What makes a better nanobody against heptaprenylglyceryl phosphate synthase

The most distinctive residue at this site on heptaprenylglyceryl phosphate synthase is a loop proline, whose nonpolar ring lies near a helix carrying both greasy and charged side chains. Every structure and outcome below is computed rather than measured, so treat the effects as plausible but unverified.

Target sequence: MLYNRKAWKHVFKLDPAKSLTSDQIREVCQSGTDAIVVGGTDNVTLEGVINLLSQIRMYSIPCVLEVSTVDAITPGFDFYDIPIVLNSQEKKWVLDAQHQAIKQFGPMIDWSELTTEGYVILNPEAKAYQLTNCYLPDREDVIAYAQMAEQMFNLPILYLEYSGTYGDPELVRQVKQHLNKTQLVYGGGITTLEQAKEMAQYADTIVVGNSLYDNFAESIETVHVKK

Starting nanobody: EVQLVESGGGLVQPGRSLTLSCAASGFTLGLSFIGWYRQAPGKQRELVAAIIYDRPAYADSVKGRFTISRDNAKNSIYLQMNSLRPEDTALYYCAALPYNSADKRYYWGQGTQVTVSS

Predicted complex (target, then binder):
């Protein structure tokens, strides 16, 4: 309850399976970004999450675990984001994985730290898209998922995920028009401040992740969208 | 005040065993994150073993050789290190994240040196 997540405009996402130096982690944590999200699709291990979290916690910044597997959950995050992959064709990624996790770990869960996010994965080449057996929705499908997320499920977050590909700002704008309470989060392909500004016109929160590992210096400048 | 005090380090030959101890005060162990980390010269500090929600977790490099345990009555954490190798040489730190810590702050001990040399 210490943090108002709806006010977050810019966040960096760090993958525990990928490497940044200690100096780079310091720069990310001290950049002025609103929060750090820890998460990844591939090779996420408990050891990796713990090591990354312990470095981030040297700095005063909100930290979120984007949960991809129960085997990589550790205490010490301010929030735990639980994805529901809305455009998955498999019940596992919509309901069953979460059901089994709660059955196994329910007594240990601090429910006040959990946040459910509705994912729509819009990049067919992304590992997460393939792993969760998604289909590629058209514009009307995405708008319908947004309305389902807010009106049927009362989800706090709808996340449009493009991974390493820069998405369609017009689609993000149209989706935002159908959301009044649900926070719209955009992630994927932001590598420059100009792209960050474009998506931040429509999304409530932008997530910058993969480009930190490809072009750290330019990616860190995306924090200036907060001006 | 949260304090962690490590002991049990020393010089040992390869293949031998050591037990590290960490005496904790100022918080309750049973619900806290508790871990052992190590830092070799010129390297970053790395996780060795942890107890999370009453289940142990281990770095791949020590699986099968190291065992973490907790004694809630003594408010102490232990690391049993078997089949020691020269690459296990490091300063070993006990670390904790106390249960219900509002600031999510990690606490660290001063470290105990383990040197594995023939």
């Amino acid at each position: 309850m210490l943090y108002n997540r709806k006010a977050w405009k810019h966040v960096f996402k760090l993958d525990p399976a990928k490497s940044l130096t200690s100096d780079q982690i310091r720069e990310v944590c001290q950049s002025g970004t609103d929060a750090i999200v820890v998460g990844g699709t591939d090779n996420v291990t408990l050891e990796g999450v713990i090591n990354l979290l312990s470095q981030i916690r040297m700095y005063s910044i909100p930290c979120v675990l984007e949960v991809s597997t129960v085997d990589a959950i550790t205490p010490g995050f301010d929030f735990y984001d639980i994805p529901i992959v809305l455009n998955s064709q498999e019940k596992k990624w919509v309901l069953d994985a979460q059901h089994q996790a709660i059955k196994q770990f329910g007594p240990m869960i601090d429910w006040s730290e959990l946040t459910t996010e509705g994912y729509v994965i819009l990049n067919p080449e992304a590992k997460a898209y393939q792993l969760t057996n998604c289909y590629l929705p058209d514009r009307e499908d995405v708008i319908a998922y947004a309305q389902m997320a807010e009106q049927m499920f009362n989800l706090p977050i709808l996340y449009l995920e493009y991974s390493g590909t820069y998405g369609d700002p017009e689609l993000v704008r149209q989706v935002k028009q159908h959301l009044n309470k649900t926070q719209l989060v955009y992630g994927g392909g932001i590598t420059t401040l100009e792209q960050a500004k474009e998506m931040a016109q429509y999304a409530d929160t932008i997530v910058v992740g993969n480009s930190l590992y490809d072009n750290f210096a330019e990616s860190i400048e995306t924090v200036h969208v907060k001006k | 005040e949260v304090q962690l005090v490590e002991s049990g380090g020393g010089l040992v030959q390869p293949g031998r065993s050591l037990t590290l101890s960490c005496a904790a005060s100022g918080f309750t162990l049973g619900l806290s994150f508790i871990g052992w980390y190590r830092q070799a010269p010129g390297k970053q500090r790395e996780l060795v073993a942890a107890i999370i929600y009453d289940r142990p977790a281990y770095a791949d490099s020590v699986k099968g050789r190291f065992t973490i345990s907790r004694d809630n009555a003594k408010n102490s954490i232990y690391l049993q290190m078997n089949s020691l190798r020269p690459e296990d040489t490091a300063l070993y730190y006990c670390a904790a994240l106390p249960y219900n810590s509002a600031d999510k702050r990690y606490y660290w001990g001063q470290g105990t040196q383990v040197t594995v040399s023939s």

Numbering is sequential along each chain, not an antibody scheme. At the start, the binder's CDR2 residues Ile52 and Tyr53 meet that proline, target Pro75. Binder Phe33, Tyr37, Leu47 and Tyr106 line the helix, and binder Lys104 forms a salt bridge with target Glu113.

1. Predicted binding strength for the A50T+I52M+A57D variant seems far lower than for the starting design. In CDR2, Ile52 originally nestles against target Leu46, Ile50, Thr74 and Pro75, while both alanines graze this patch. The variant has no reliable pose, but a flexible methionine and added polarity may suit such a greasy surface poorly.

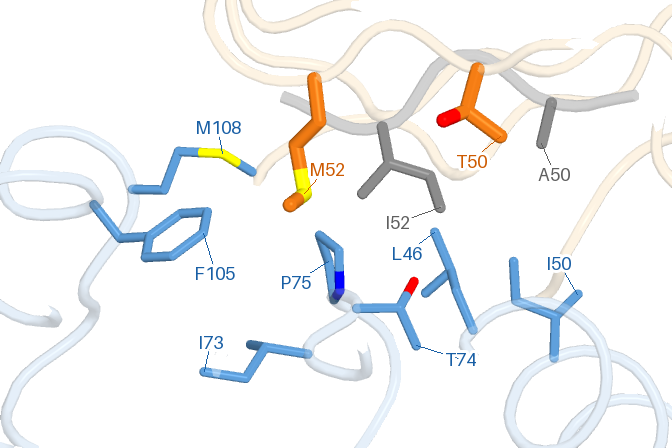
I52M and A50T near target Leu46, Ile50 and Pro75, with old side chains gray, new ones orange and target residues blue. Dashes in these pictures mark polar contacts in a single prediction; the text goes by what most predictions agree on, which may be fewer bonds.

2. In the Y53F+L97F+K104S variant, modelled recognition of the target is far poorer than at the start. No dependable pose emerges. Serine cannot reproduce the salt bridge from CDR3's Lys104 to target Glu113, a plausible cost, though either new phenylalanine could contribute.

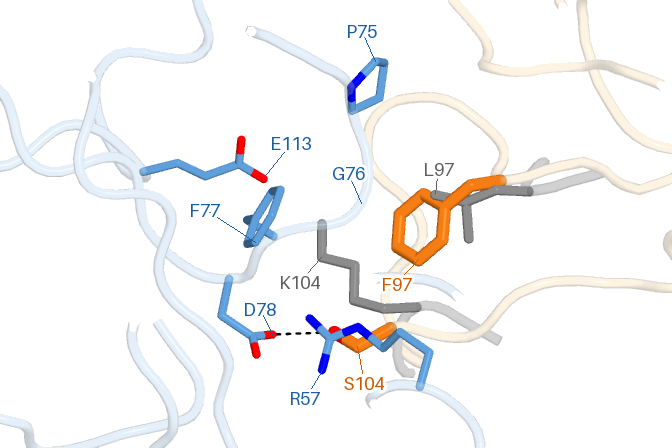
K104S and L97F beside target Arg57, Gly76, Asp78 and Glu113.

3. Carrying Y53V+L97Y, the nanobody is predicted to be a much weaker binder than the start. Its placement is uncertain. Valine may be too short to cover target Pro75 and Met108 as Tyr53 does, and tyrosine may be too bulky where CDR3's Leu97 meets target Gly76.

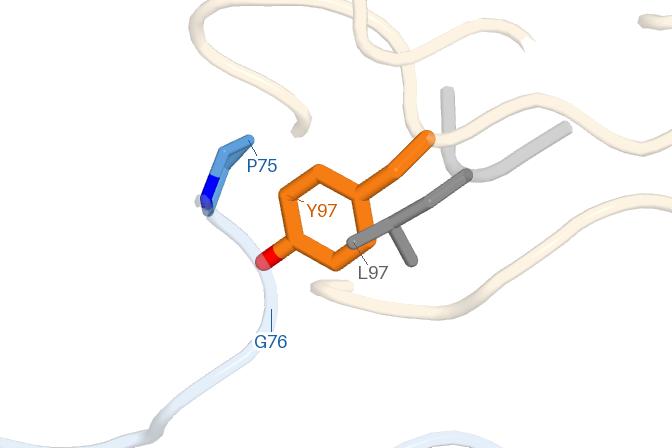
L97Y beside target Pro75 and Gly76.

4. Put simply, Y58I+Y99K+Y106F is expected to make the starting binder stick more tightly. In CDR3, Phe106 keeps target Leu53 and Arg57 but leaves Ser54, while binder positions 58 and 99 make no lasting contact before or after. Elsewhere, binder Ser32 reaches target Pro75, and binder Asp60 gains a backbone hydrogen bond with target Glu47. The gain may be indirect, and all three mutations carry forward.

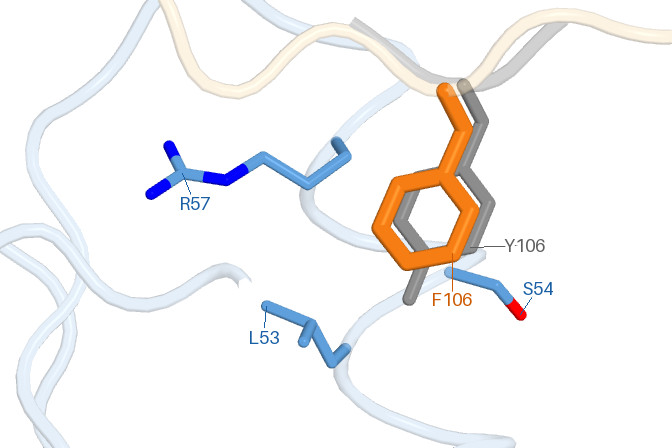
Y106F beside target Leu53, Ser54 and Arg57.

5. In silico, the S32A+I58Y+K99R variant's affinity declines relative to variant 4. In CDR1, Ala32 touches target Pro75 just as serine does, and binder positions 58 and 99 still lack steady contacts. The hydrogen bond with target Glu47 disappears, but the mutated residues' own contacts explain little.

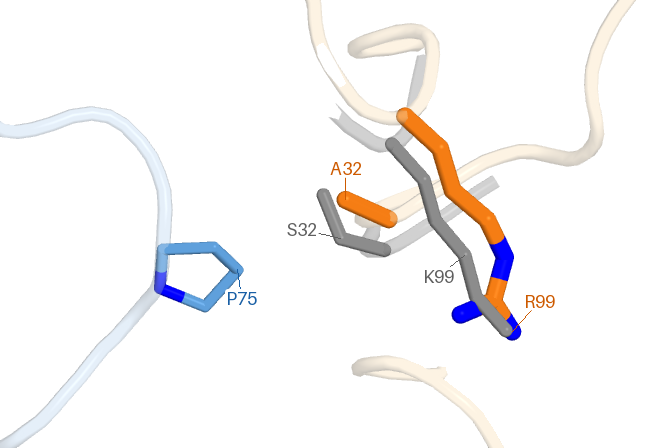
S32A and K99R with target Pro75.

6. Computed binding strength for the A102P+F106Y variant seems higher than for variant 4. Tyr106 gives up target Leu53, keeps Arg57 and hydrogen-bonds to the Pro75 backbone. Pro102, like the alanine before it, only brushes target Leu2 and Asp78, though it might stiffen CDR3. Either could help, and both are kept.

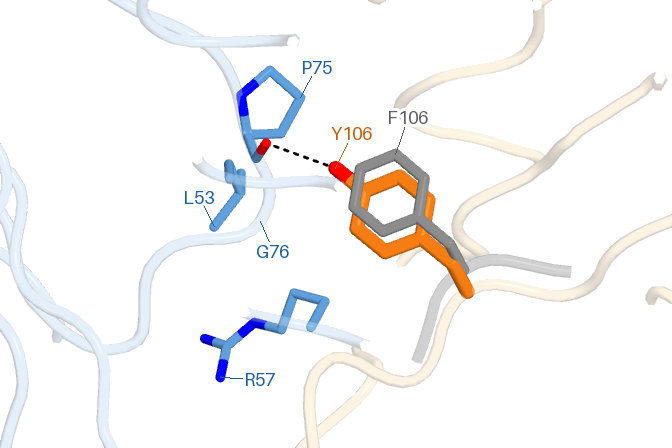
F106Y among target Leu53, Arg57 and Pro75.

7. In the Y53M+L97I variant, predicted recognition is poorer than in variant 6, the best design so far. Met53 holds target Met108 but loses Pro75, and Ile97 only skims that proline where leucine rests against it. Thinner coverage of the ring is a likely cause.

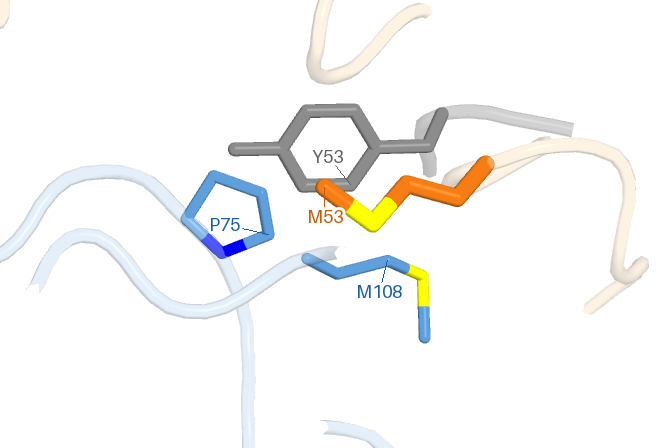
Y53M beside target Pro75 and Met108.

8. Carrying S32K+Y53L, the nanobody is modelled as a weaker binder than variant 6. Lys32 preserves the contact with target Pro75, while Leu53 keeps that proline but loses target Met108. An aromatic ring may span the two better, although the added charge could also matter.

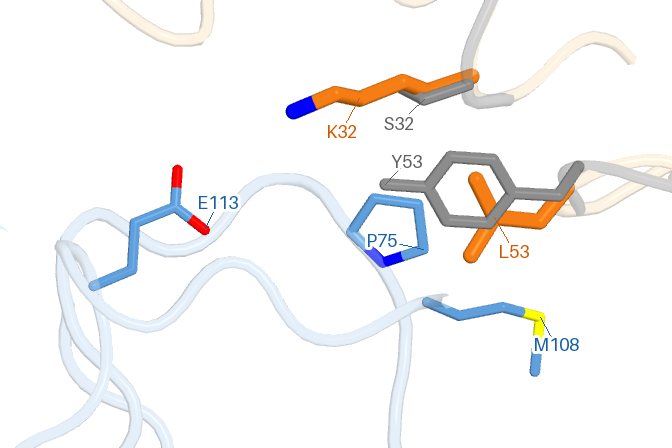
Y53L and S32K near target Pro75, Met108 and Glu113.

9. Put simply, L31Y+F33I+Y106F is predicted to make the binder stick more tightly than variant 6. In CDR1, Tyr31 reaches target Met108 where leucine has no stable partner, and Ile33 contacts target Pro75 as well as Ile50. Phe106 trades the hydrogen bond for packing along target Leu53, Ser54 and Arg57. The pose shifts: binder Tyr37 now hydrogen-bonds to target Ser54, while binder Ser32 and Tyr53 leave the proline. Better nonpolar fit may explain the gain, and all three mutations carry forward.

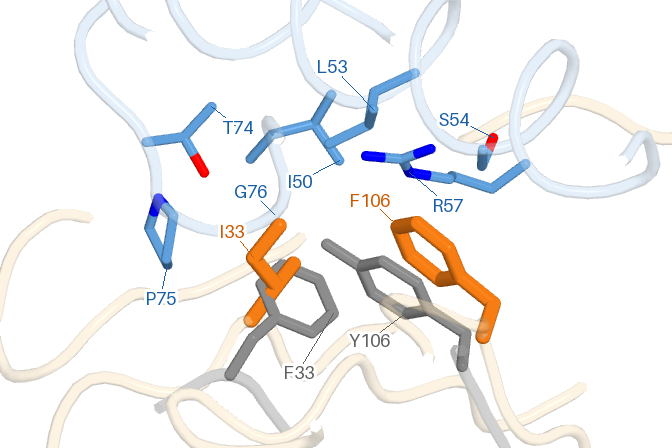
Y106F and F33I among target Ile50, Leu53, Ser54, Arg57 and Pro75.

10. In silico, the I33E+L97I+F106I variant's affinity falls below that of variant 9. Glu33 only grazes target Ile50 and Pro75, and binder Tyr31 loses target Met108. Both new isoleucines find additional partners on the helix, but these apparently cannot offset a charge beside a greasy patch or the loss of the aromatic ring.

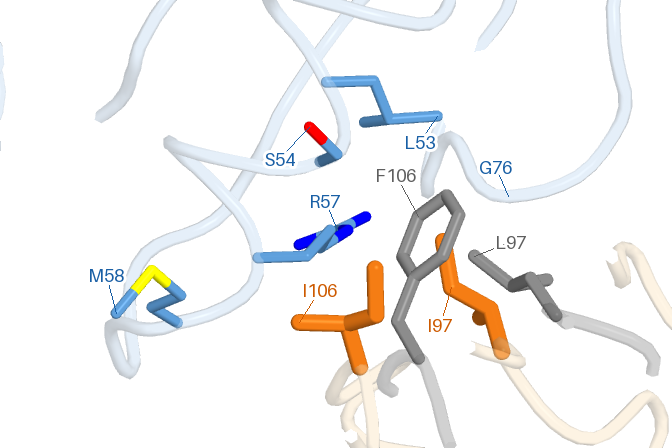
F106I and L97I near target Leu53, Arg57, Met58 and Gly76.

11. Predicted binding strength for the A50I+K104E variant seems far lower than for variant 9. No trustworthy pose results. Glutamate would probably repel target Glu113, the lysine's salt-bridge partner, and isoleucine may crowd the spot where binder Ala50 meets target Ile50.

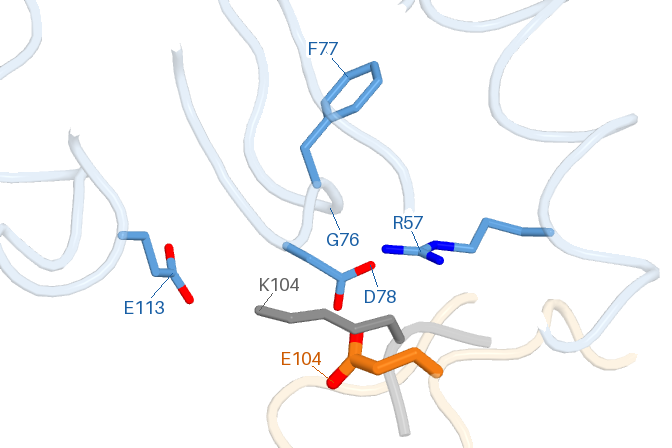
K104E near target Arg57, Asp78 and Glu113.

12. In the L97I+D103N variant, computed recognition is poorer than in variant 9. Ile97 touches target Gly76 as leucine does, and CDR3 position 103 has no steady partner either way. The contacts do not explain this loss.

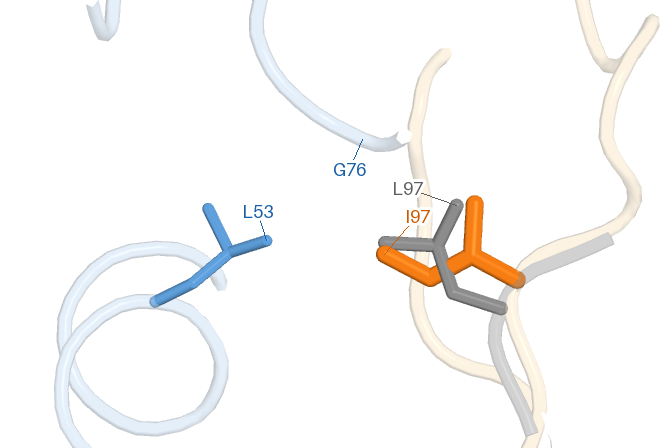
L97I beside target Leu53 and Gly76.

13. Carrying A59R+K99W, the nanobody is expected to bind about as well as variant 9. In CDR2, Arg59 only skims target Glu47, as alanine does. In CDR3, Trp99 swaps the lysine's contact with target Pro75 for a glancing one with Pro107. Both positions seem tolerant, but neither mutation is kept.

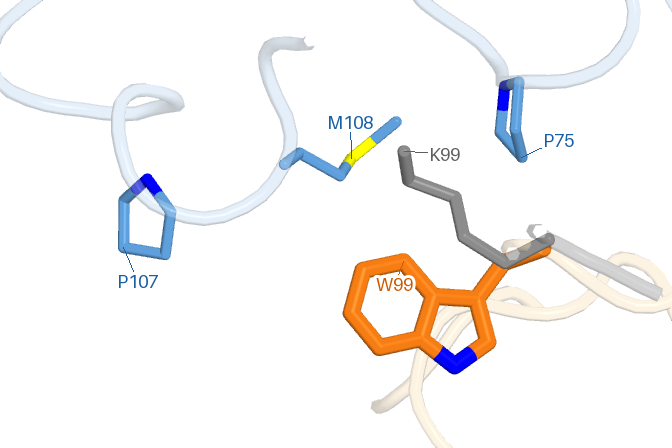
K99W near target Pro75, Pro107 and Met108.

14. Put simply, G30S+R55K+P56T is predicted to make the binder stick less tightly than variant 9. CDR2's Arg55 lies against target Leu46 and Phe105 and hydrogen-bonds to the backbone of Asp71 and Ile73. Lysine keeps only Leu46 and bonds to the target's Val70 backbone instead. Binder positions 30 and 56 stay peripheral, so losing arginine's broad, flat end is the likeliest cost.

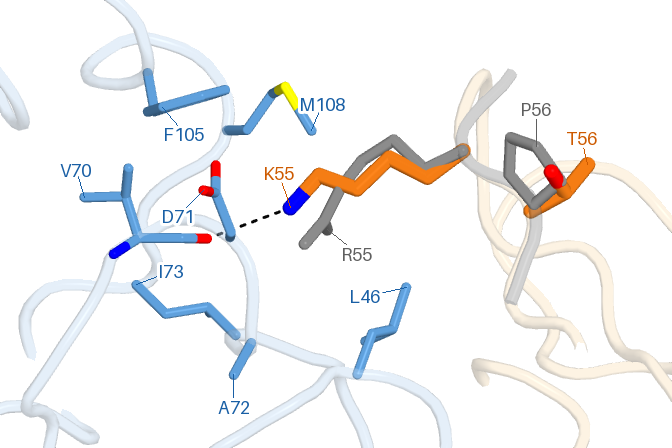
R55K and P56T near target Leu46, Val70, Asp71, Ile73 and Phe105.

15. In silico, the I52V+F106W variant's affinity declines relative to variant 9. Both residues keep their partners, and Val52 adds target Ile50. However, binder Ala50 and Lys99 lose their packing, and Lys104 loses its backbone hydrogen bond with target Arg57. The size changes may unsettle the surrounding fit.

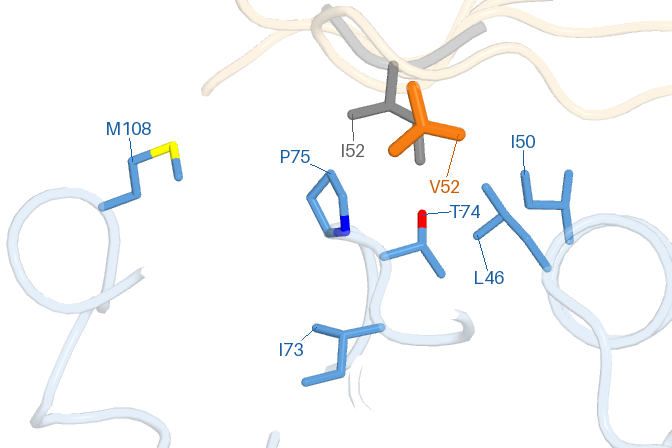
I52V among target Leu46, Ile50, Thr74 and Pro75.

16. Modelled binding strength for the R55K+K104I variant seems far lower than for variant 9. Lys55 gains a salt bridge with target Asp71 but loses Phe105 and Ile73. Ile104 still rests on target Arg57 and Gly76, without the backbone hydrogen bond or the Glu113 salt bridge. Variant 14 also contains R55K and suffers less, which suggests that K104I adds much of the damage.

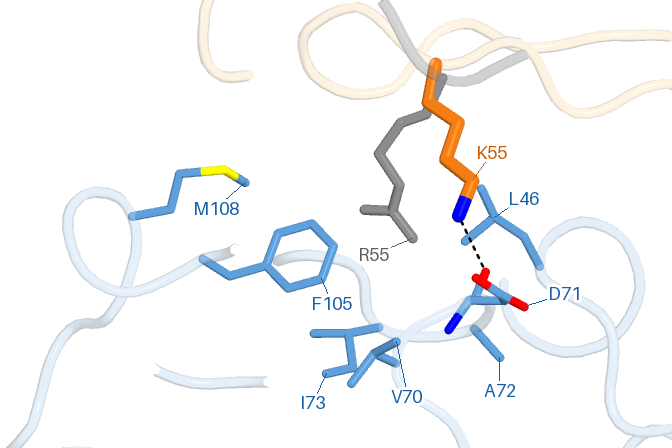
R55K near target Leu46, Asp71, Ile73 and Phe105.

The best design overall is variant 9, which differs from the start by L31Y+F33I+Y58I+Y99K+A102P+Y106F. It is predicted to bind far better than the start, with a confidently modelled interface.

Final sequence: EVQLVESGGGLVQPGRSLTLSCAASGFTLGYSIIGWYRQAPGKQRELVAAIIYDRPAIADSVKGRFTISRDNAKNSIYLQMNSLRPEDTALYYCAALPKNSPDKRFYWGQGTQVTVSS

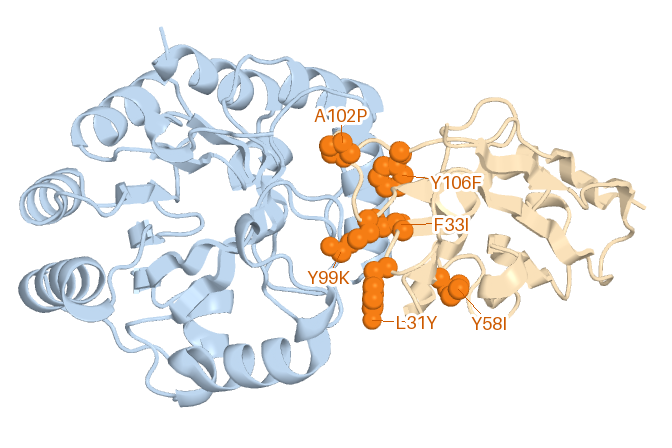
The final complex, with the target pale blue, the binder pale orange and side chains that differ from the start as orange spheres.

So what does this target want? The predictions favor nonpolar coverage of target Leu46, Ile50 and Pro75 by binder Ile33 and Ile52, with small alanines at binder positions 50 and 57, and Tyr31 against target Met108. Along the helix, they favor framework Tyr37 and Leu47 plus a single aromatic ring at binder position 106, where both phenylalanine and tyrosine appear in improved variants. The favored polar anchors are binder Arg55, bonding to the target's loop backbone, and Lys104, paired with target Glu113.

Because the mutations come in groups, individual blame is an inference. Still, every variant that replaces binder Lys104 fares far worse, and every one that replaces Tyr53 or Leu97 loses ground. The predictions favor leaving those alone, keeping arginine over lysine at position 55, and avoiding acidic side chains against the target's greasy patch.